# Substitutions in a Three-Helix Minibinder Against TonB

The target is the energy transducer TonB from Acetobacteraceae, possibly one domain of it.

Target sequence: LRGAAARDGAAESSPGSGSRPGDAASPVLVTNPGFRTRPQPAEYPARALEMGQTGSVTLRALVAPDGETRTTRVHRSSGSSLLDQAALAAVQRWQFRAASVGGRPVHAWVEVQVHFRLQ
Starting minibinder, the first template: SEEDEAFEEILEEFIELMEEKKNPKYIYNQAYNYIYLYFGGGDEDEADRKLDKFMKLLKKRKKQ

Predicted starting complex, target first:
């Protein structure tokens, strides 16, 4: 029995304690997510467009097994806070399908890119 | 096909944006990201190819 109380003096951390990929403590990484609804593209900020700012933003959204997004963060900045904020606002509205491992819905970091191109 | 219908719906949406006199660069960016997300499967090369087709169709509709 792995009871934590039985290991008071022996265990400070247990990396092999039985946490599986996709459990809340170990979300899987997904780079080609499914969507529950058609995602609307980020709006190109008018000021960024006028200034000719371009780039790509990489974002990660933590999607729970029920398909709900718990948090969204910028993983790699475009170098422009205007573009980053526009991308974040868009991805926060997107509805991802829950990821599965062997048919079991799991926690996943869904990684997506948002592009700002002028041609 | 479902893809053809979705593609045509997207085209109509962009015709409306042009009628609203949106900045052409804005329209280009929206088209790229729409294609990338909806048809490209996260593949930028595939998205670029499909965008070329989309822009040709949009230009054709504009010339009338």
């Amino acid at each position: 029995l792995r009871g934590a109380a039985a290991r008071d003096g022996a265990a400070e951390s247990s990396p092999g304690s039985g946490s599986r990929p996709g459990d809340a403590a170990s979300p899987v990484l997904v780079t080609n997510p499914g969507f529950r609804t058609r995602p609307q593209p980020a709006e190109y900020p008018a000021r960024a467009l006028e200034m000719g700012q371009t780039g790509s933003v990489t974002l990660r959204a933590l999607v729970a097994p029920d398909g709900e997004t718990r948090t969204t963060r910028v993983h790699r900045s475009s170098g422009s806070s205007l573009l980053d904020q526009a991308a974040l606002a868009a991805v926060q509205r997107w509805q991802f399908r829950a990821a599965s491992v062997g048919g079991r819905p799991v926690h996943a970091w869904v990684e997506v890119q948002v592009h700002f191109r002028l041609q | 096909s479902e893809e053809d219908e979705a593609f045509e719906e997207i085209l109509e949406e962009f015709i409306e944006l042009m009628e609203e006199k949106k900045n052409p660069k804005y329209i280009y960016n929206q088209a790229y990201n729409y294609i990338y997300l909806y048809f490209g499967g996260g593949d930028e090369d595939e998205a670029d190819r499909k965008l070329d087709k989309f822009m040709k169709l949009l230009k054709k509709r504009k010339k009338q």

The structures and the outcomes below are all computed; they reflect how good each interface is predicted to be, and no experiment stands behind them.

1. The Y26L mutant, with one substitution in helix 2 of the binder, came out level with the template in the prediction, and Tyr26 was kept. Tyr26 had hydrogen-bonded to the target's Glu43 and packed against its Tyr44. Leu26 lost the hydrogen bond but still packed on Tyr44 and reached Leu49. Elsewhere, the binder's Glu9 lost its salt bridge with the target's Arg38. Added nonpolar contact may have offset the lost polar ones.

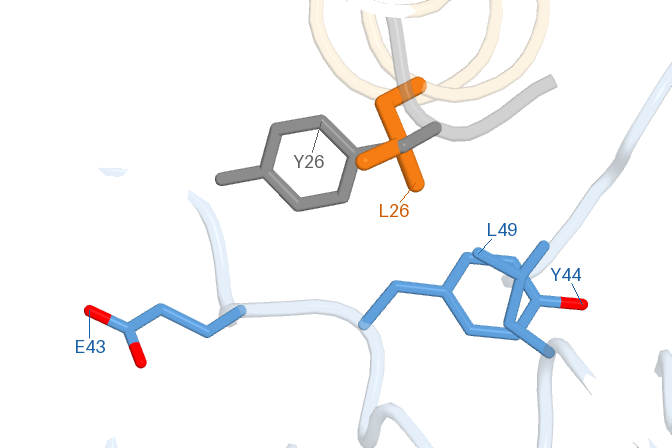
Y26L near target residues Glu43, Tyr44 and Leu49, with the old side chain in gray, the new one in orange and the target's residues in blue. Here and below, any dashes link polar atoms that lie close in one sampled model; the text goes by what most predictions agree on, which may be fewer bonds.

2. The Y32F mutant, changed at the middle of helix 2, also matched the template in computed binding, so Tyr32 stayed. Tyr32 had packed on the target's His115 and Arg117, and Phe32 packed on the same two residues. The substitution removed only a hydroxyl and left the aromatic ring, which probably explains why so little changed.

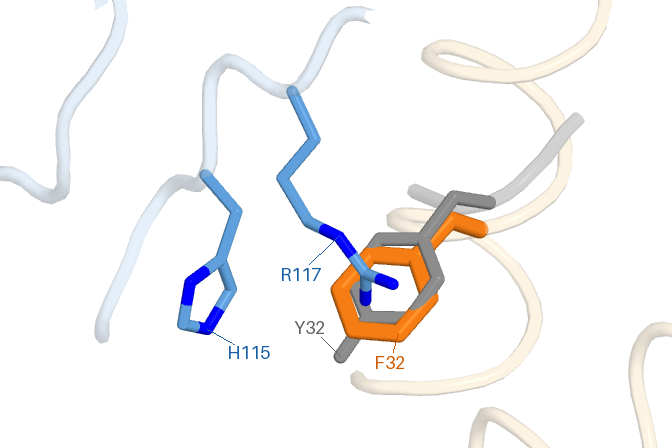
Y32F beside target residues His115 and Arg117.

3. The D48W mutant, with its substitution in helix 3, came out behind in the prediction, and the template was unchanged. Asp48 had formed a salt bridge with the target's Arg117. With Trp48 the model could not place the complex reliably, so no new contacts can be read. Tryptophan carries no negative charge to pair with arginine, a likely part of the loss.

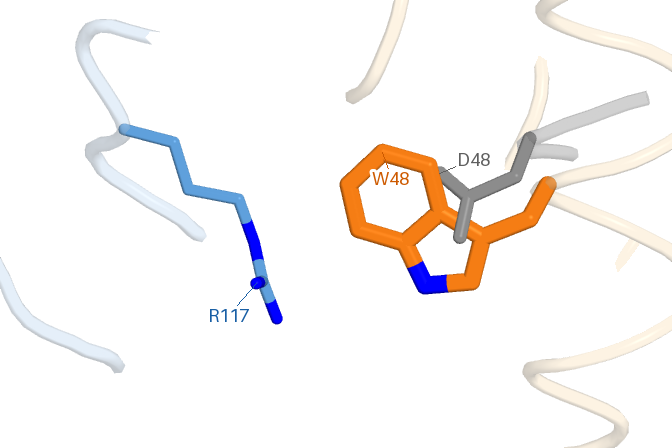
D48W and target residue Arg117.

4. The Y28W/Q30F/D48T mutant, with two substitutions in helix 2 and one in helix 3, was predicted to bind about as well as the template, which was retained. Tyr28 had packed on the target's Arg117, Leu118 and Gln119; Trp28 kept the first and last of these. Gln30 had only grazed the stretch from Pro41 to Tyr44, whereas Phe30 packed on Pro41. Thr48 lost the salt bridge to Arg117. Aromatic packing may have made up for the missing charge pair, but the three effects cannot be separated.

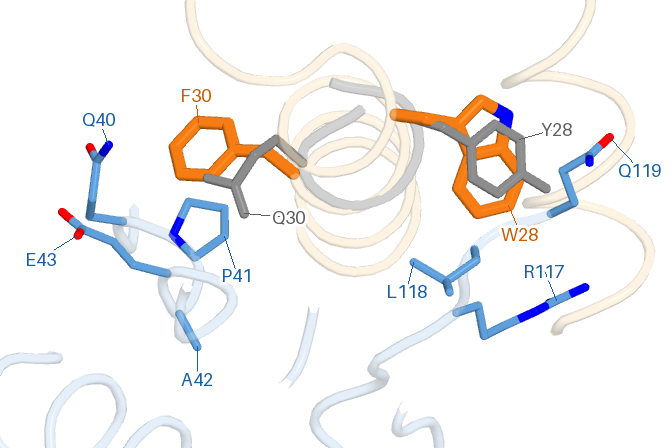
Y28W and Q30F among target residues Gln40, Pro41, Ala42, Glu43, Arg117, Leu118 and Gln119.

5. The N29F/Y32D/G41Q mutant, altered twice in helix 2 and once in the loop after it, fell behind in computed binding, and none of its substitutions was carried forward. Asn29 had packed on the target's Tyr44 and used its side chain to hydrogen-bond to the backbone of Arg117. Tyr32 had packed on His115 and Arg117, and Gly41 had lightly touched the target's Asn32. The new pose was too uncertain to interpret. Phenylalanine's side chain cannot replace the hydrogen bond from Asn29, which may have contributed.

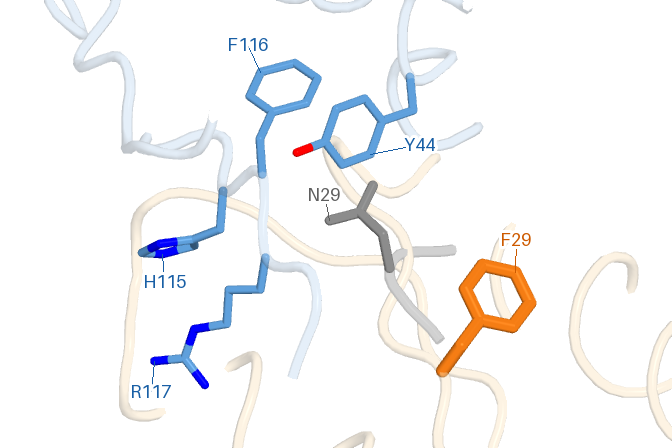
N29F, laid onto the earlier design's pose, with target residues Tyr44, His115, Phe116 and Arg117.

6. The Y32W mutant, another single substitution in helix 2, came out far ahead in the prediction and became the new template. Trp32 packed on the target's His115 and Arg117, just as Tyr32 had. Around it, the binder's Tyr36 gained a hydrogen bond to His115, and Tyr26 now packed on Glu43. The larger aromatic surface of tryptophan probably suits this site better than the smaller ring.

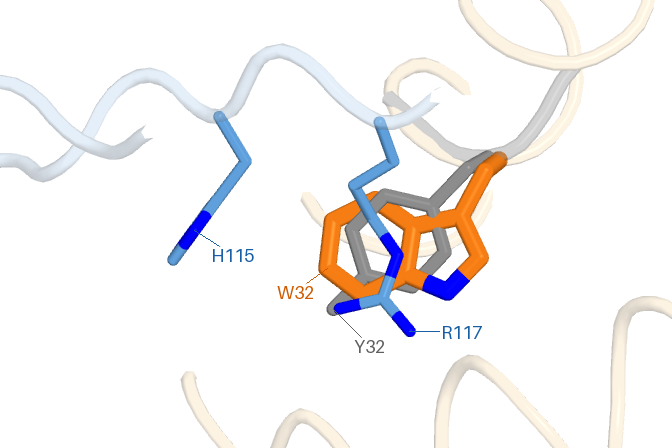
Y32W against target residues His115 and Arg117.

7. The K21E/Y26F/N33D mutant, with one substitution in the loop before helix 2 and two within that helix, showed a large drop in computed binding, and the template stood. Lys21 had lightly touched the target's Glu43, and Tyr26 had hydrogen-bonded to the same residue. Asn33 had packed on Pro41 and hydrogen-bonded through its side chain to the backbone of His115. No dependable pose emerged for the mutant. Glu21 put a negative charge near Glu43, and repulsion there may have played a part.

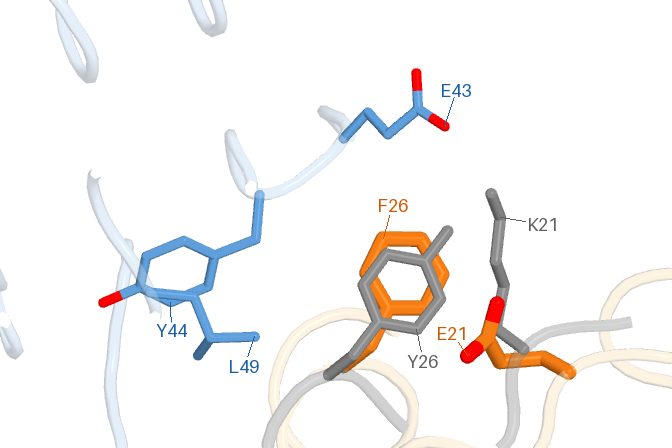
K21E and Y26F near target residues Glu43, Tyr44 and Leu49.

8. The I10V/E44Q/D48R mutant, changed once in helix 1 and twice in helix 3, ended far behind in the prediction, leaving the template as it was. Ile10 had made only slight contact with the target's Arg38. Glu44 and Asp48 had both formed salt bridges with Arg117, and Glu44 had also packed on His115. The mutant's contacts could not be resolved. Replacing two negative charges with a neutral and a positive side chain probably suited Arg117 poorly.

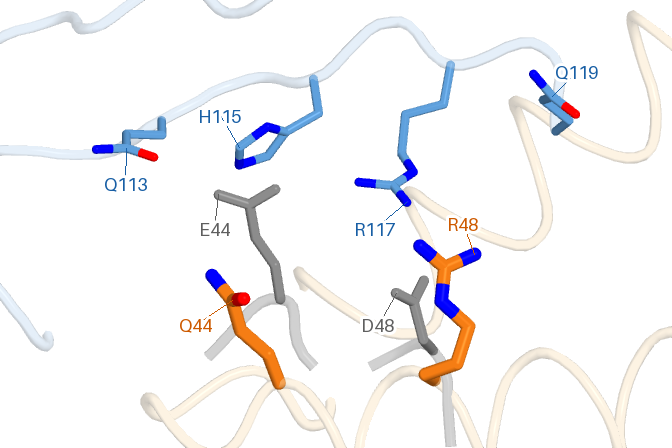
E44Q and D48R, laid onto the earlier design's pose, with target residues Gln113, His115, Arg117 and Gln119.

9. The Y28K mutant, substituted near the start of helix 2, came out ahead in the prediction and became the template. Tyr28 had packed on the target's Arg117, Leu118 and Gln119 and hydrogen-bonded to the backbone of Gln119; Lys28 packed only on Gln119. Elsewhere, Gln30 gained a hydrogen bond to the backbone of Ala42 and Tyr26 packed on Leu49, while Glu44 lost its salt bridge with Arg117. This mixed exchange does not clearly explain the gain.

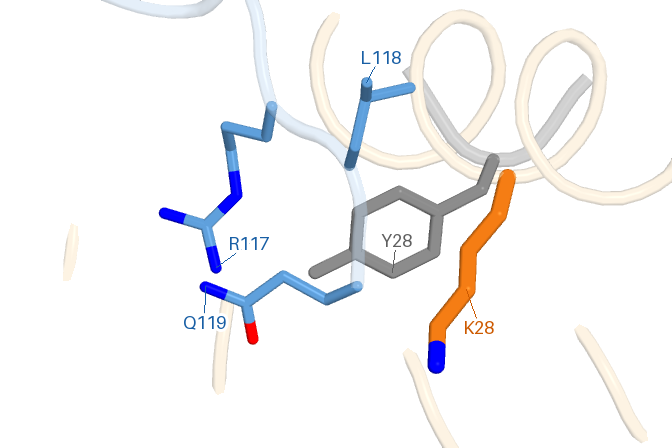
Y28K beside target residues Arg117, Leu118 and Gln119.

10. The E13P mutant, with its substitution inside helix 1, was predicted to bind less well than the template, so Glu13 stayed. Glu13 had formed a salt bridge with the target's Arg38, and Pro13 made no lasting contact. Lys28, in helix 2, also stopped packing on Gln119. Proline fits poorly within a helix, so strain in the binder itself may have added to the lost charge pair.

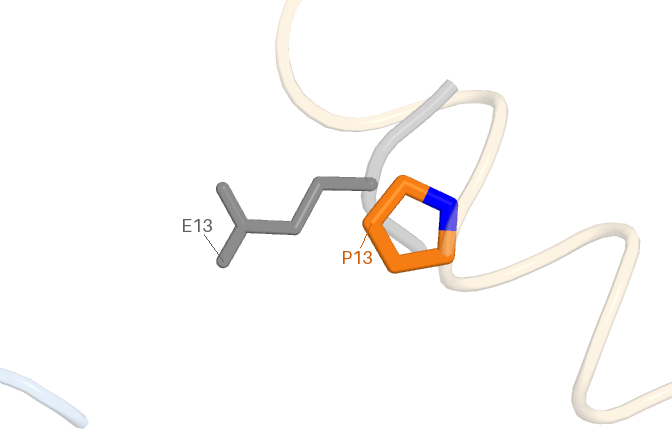
E13P, with the old binder laid onto the new pose; no target residue lies close enough to be drawn.

11. The D52K mutant, altered in helix 3, came out behind in the prediction, and Asp52 was retained. Neither Asp52 nor Lys52 held a steady contact with the target. The substitution reversed a charge, but the contacts give no explanation for the decline.

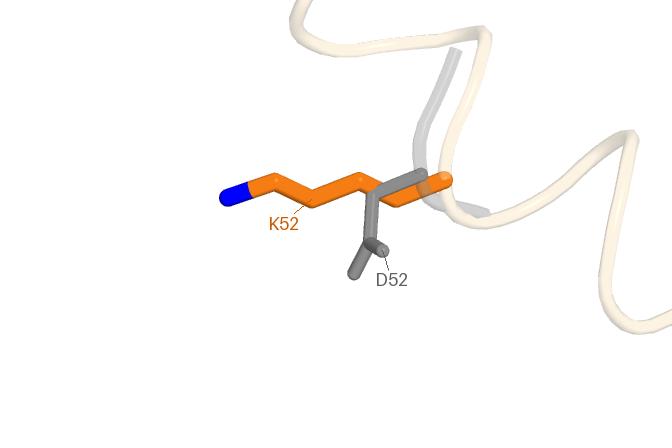
D52K in helix 3, with no target residue close enough to be drawn.

12. The N29E/Y34R/L51Y mutant, with two substitutions in helix 2 and one in helix 3, fell far behind in computed binding, and the template held. Asn29 had packed on the target's Tyr44 and hydrogen-bonded to the backbone of Arg117. Tyr34 had packed on Pro41, while Leu51 had no steady target contact. The mutant's pose was unreliable. Loss of the aromatic ring next to Pro41 may have hurt, though the three substitutions were not tested apart.

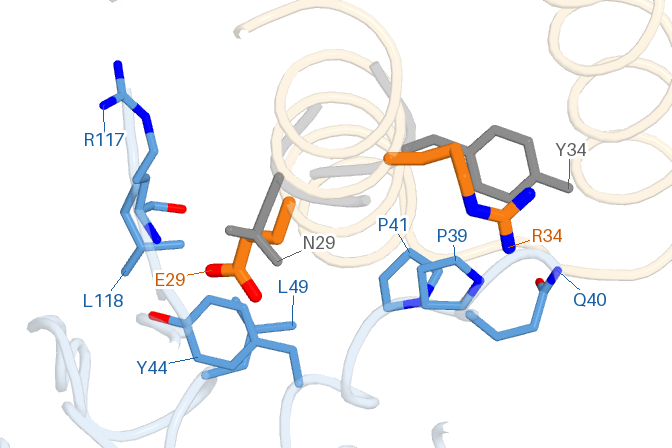
N29E and Y34R, laid onto the earlier design's pose, with target residues Pro39, Gln40, Pro41, Tyr44, Leu49, Arg117 and Leu118.

13. The E13Q/Q30N/D48L mutant, changed once in each helix, was far behind the template in the prediction and was not carried forward. Glu13 had paired with the target's Arg38 and Asp48 with its Arg117, while Gln30 had hydrogen-bonded to the backbone of Ala42. No trustworthy contacts could be assigned to the new side chains. Both Gln13 and Leu48 lack the negative charge needed for those salt bridges, a plausible contributor.

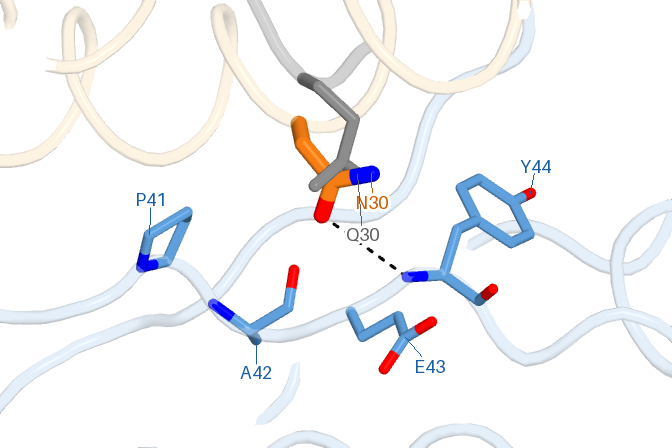
Q30N near target residues Pro41, Ala42, Glu43 and Tyr44.

14. The Q30R/Y38W/E46I mutant, with two substitutions in helix 2 and one in helix 3, came out ahead in the prediction, and all three entered the template. Gln30's hydrogen bond to the backbone of Ala42 gave way to a salt bridge between Arg30 and the target's Glu43. Tyr38 had packed on Arg38; Trp38 packed on Arg38 and Pro39 and hydrogen-bonded to the backbone of Pro39. Position 46 had no steady target contact before or after. Glu44 regained its salt bridge with Arg117, while Glu13 lost its own with Arg38. The opposite charges of Arg30 and Glu43 may have helped, but no single substitution can be credited.

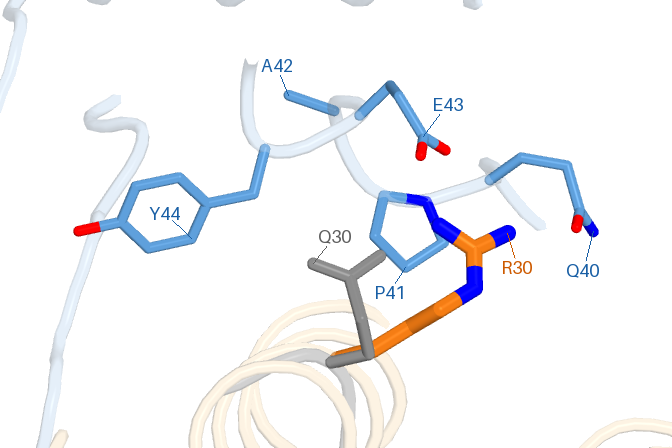
Q30R among target residues Gln40, Pro41, Ala42, Glu43 and Tyr44.

15. The A6I mutant, substituted in helix 1, was level with the template in computed binding, so Ala6 remained. Both side chains only skimmed the target's Arg38. The binder's Glu44 stopped packing on His115. Position 6 probably lies too far out for the extra bulk to matter much.

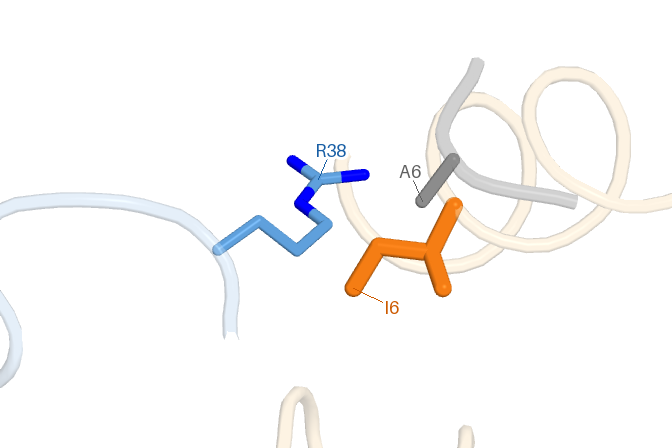
A6I near target residue Arg38.

16. The W32L mutant, which returned to the middle of helix 2, showed a large fall in computed binding, and Trp32 was kept. Trp32 had packed on the target's His115 and Arg117; Leu32 kept only Arg117. Tyr36 lost its hydrogen bond to His115, and Glu44 no longer packed there. Leucine is smaller and has no aromatic ring, which probably left His115 poorly covered.

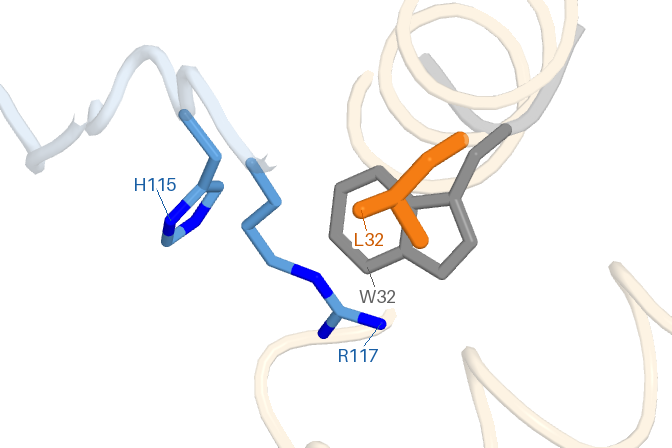
W32L beside target residues His115 and Arg117.

17. The E13P/E44K/L51Y mutant, changed once in helix 1 and twice in helix 3, came out behind in the prediction, and the template was unchanged. Glu44 had packed on the target's His115 and formed a salt bridge with Arg117; Lys44 kept only the packing. Positions 13 and 51 had no steady target contact before or after. Arg30 gained a hydrogen bond to the backbone of Pro41, but Tyr26 lost its packing on Glu43. Lysine and arginine carry like charges, which may have weakened this corner.

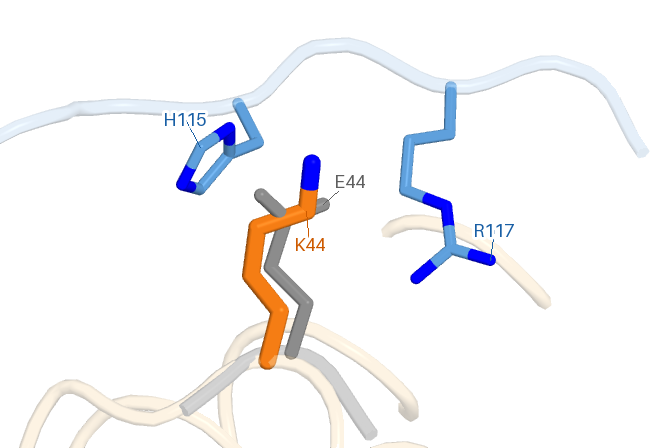
E44K with target residues His115 and Arg117.

18. The Y34F mutant, a single substitution in helix 2, was predicted to bind less well than the template, and Tyr34 stayed. Tyr34 had hydrogen-bonded to the target's Gln40 and packed on Gln40 and Pro41. Phe34 packed on Arg38 and Pro41 without that hydrogen bond. Arg30 exchanged its salt bridge with Glu43 for a hydrogen bond to Gln40, and Glu44 lost its packing on His115. The missing hydroxyl is the likeliest reason.

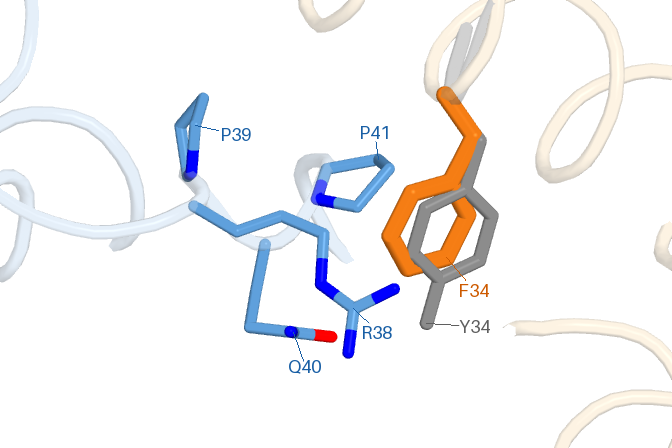
Y34F among target residues Arg38, Pro39, Gln40 and Pro41.

19. The E9D/N33F/Y34L mutant, with one substitution in helix 1 and two in helix 2, came out far behind in the prediction, and the template was kept. Glu9's salt bridge with the target's Arg38 was lost at Asp9, though Glu13 formed one instead. Phe33 packed widely, on Pro41, Trp94, Gln113, Val114 and His115, but could not replace Asn33's side-chain hydrogen bond to the backbone of His115. Leu34 packed only on Arg38 and lost the hydrogen bond to Gln40. Glu44 lost both its contacts. The lost polar contacts may have outweighed the added nonpolar packing.

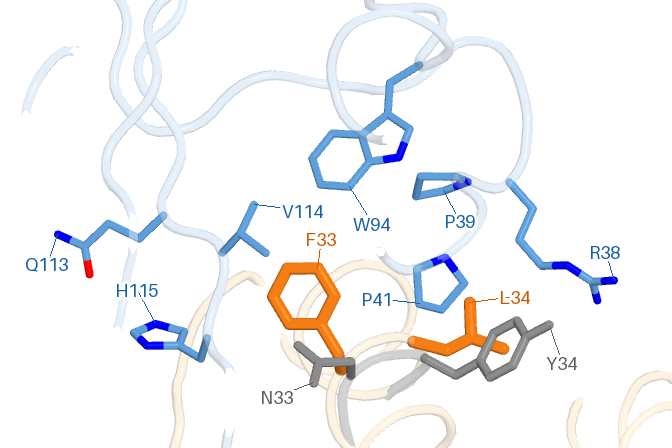
N33F and Y34L near target residues Arg38, Pro39, Pro41, Trp94, Gln113, Val114 and His115.

The best design overall was the Q30R/Y38W/E46I mutant, which also carried Y32W and Y28K. It came out far ahead of the starting design in the prediction, with a confidently modelled interface.

Final design: SEEDEAFEEILEEFIELMEEKKNPKYIKNRAWNYIYLWFGGGDEDIADRKLDKFMKLLKKRKKQ

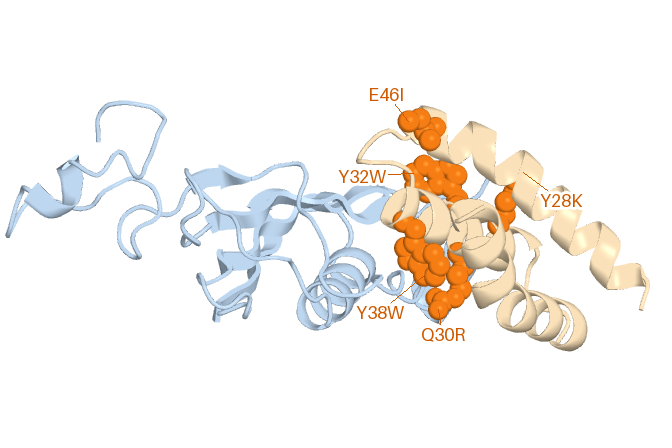
The whole final complex, with the target in pale blue, the binder in pale orange and the side chains that differ from the start as orange spheres.

For this target, the predictions favor a binder whose helix 2 carries most of the interface, with helix 3 adding negative charge. Position 32 needs a large aromatic side chain against His115 and Arg117: tryptophan was favored over tyrosine, phenylalanine only matched tyrosine, and leucine fell far behind tryptophan. Position 34 favors tyrosine, whose hydroxyl can serve Gln40 while its ring packs on Pro41. Lysine was favored over tyrosine at position 28, for reasons the contacts leave open.

Other preferences are less certain because substitutions came together. Arg30 and Trp38 suit Glu43 and the Arg38–Pro39 stretch, but were tested only as part of one mutant. Asparagine at 29 and 33 offers side-chain hydrogen bonds to the target's backbone, and every mutant that replaced either one fell behind. Glu44 and Asp48 suit Arg117, although a mutant with Thr48 held level.

The predictions advise against proline at position 13, tryptophan at 48 and lysine at 52. They also caution against trading polar side chains for greasy ones merely to gain contact, and against placing positive charge at 44 or 48, facing Arg117.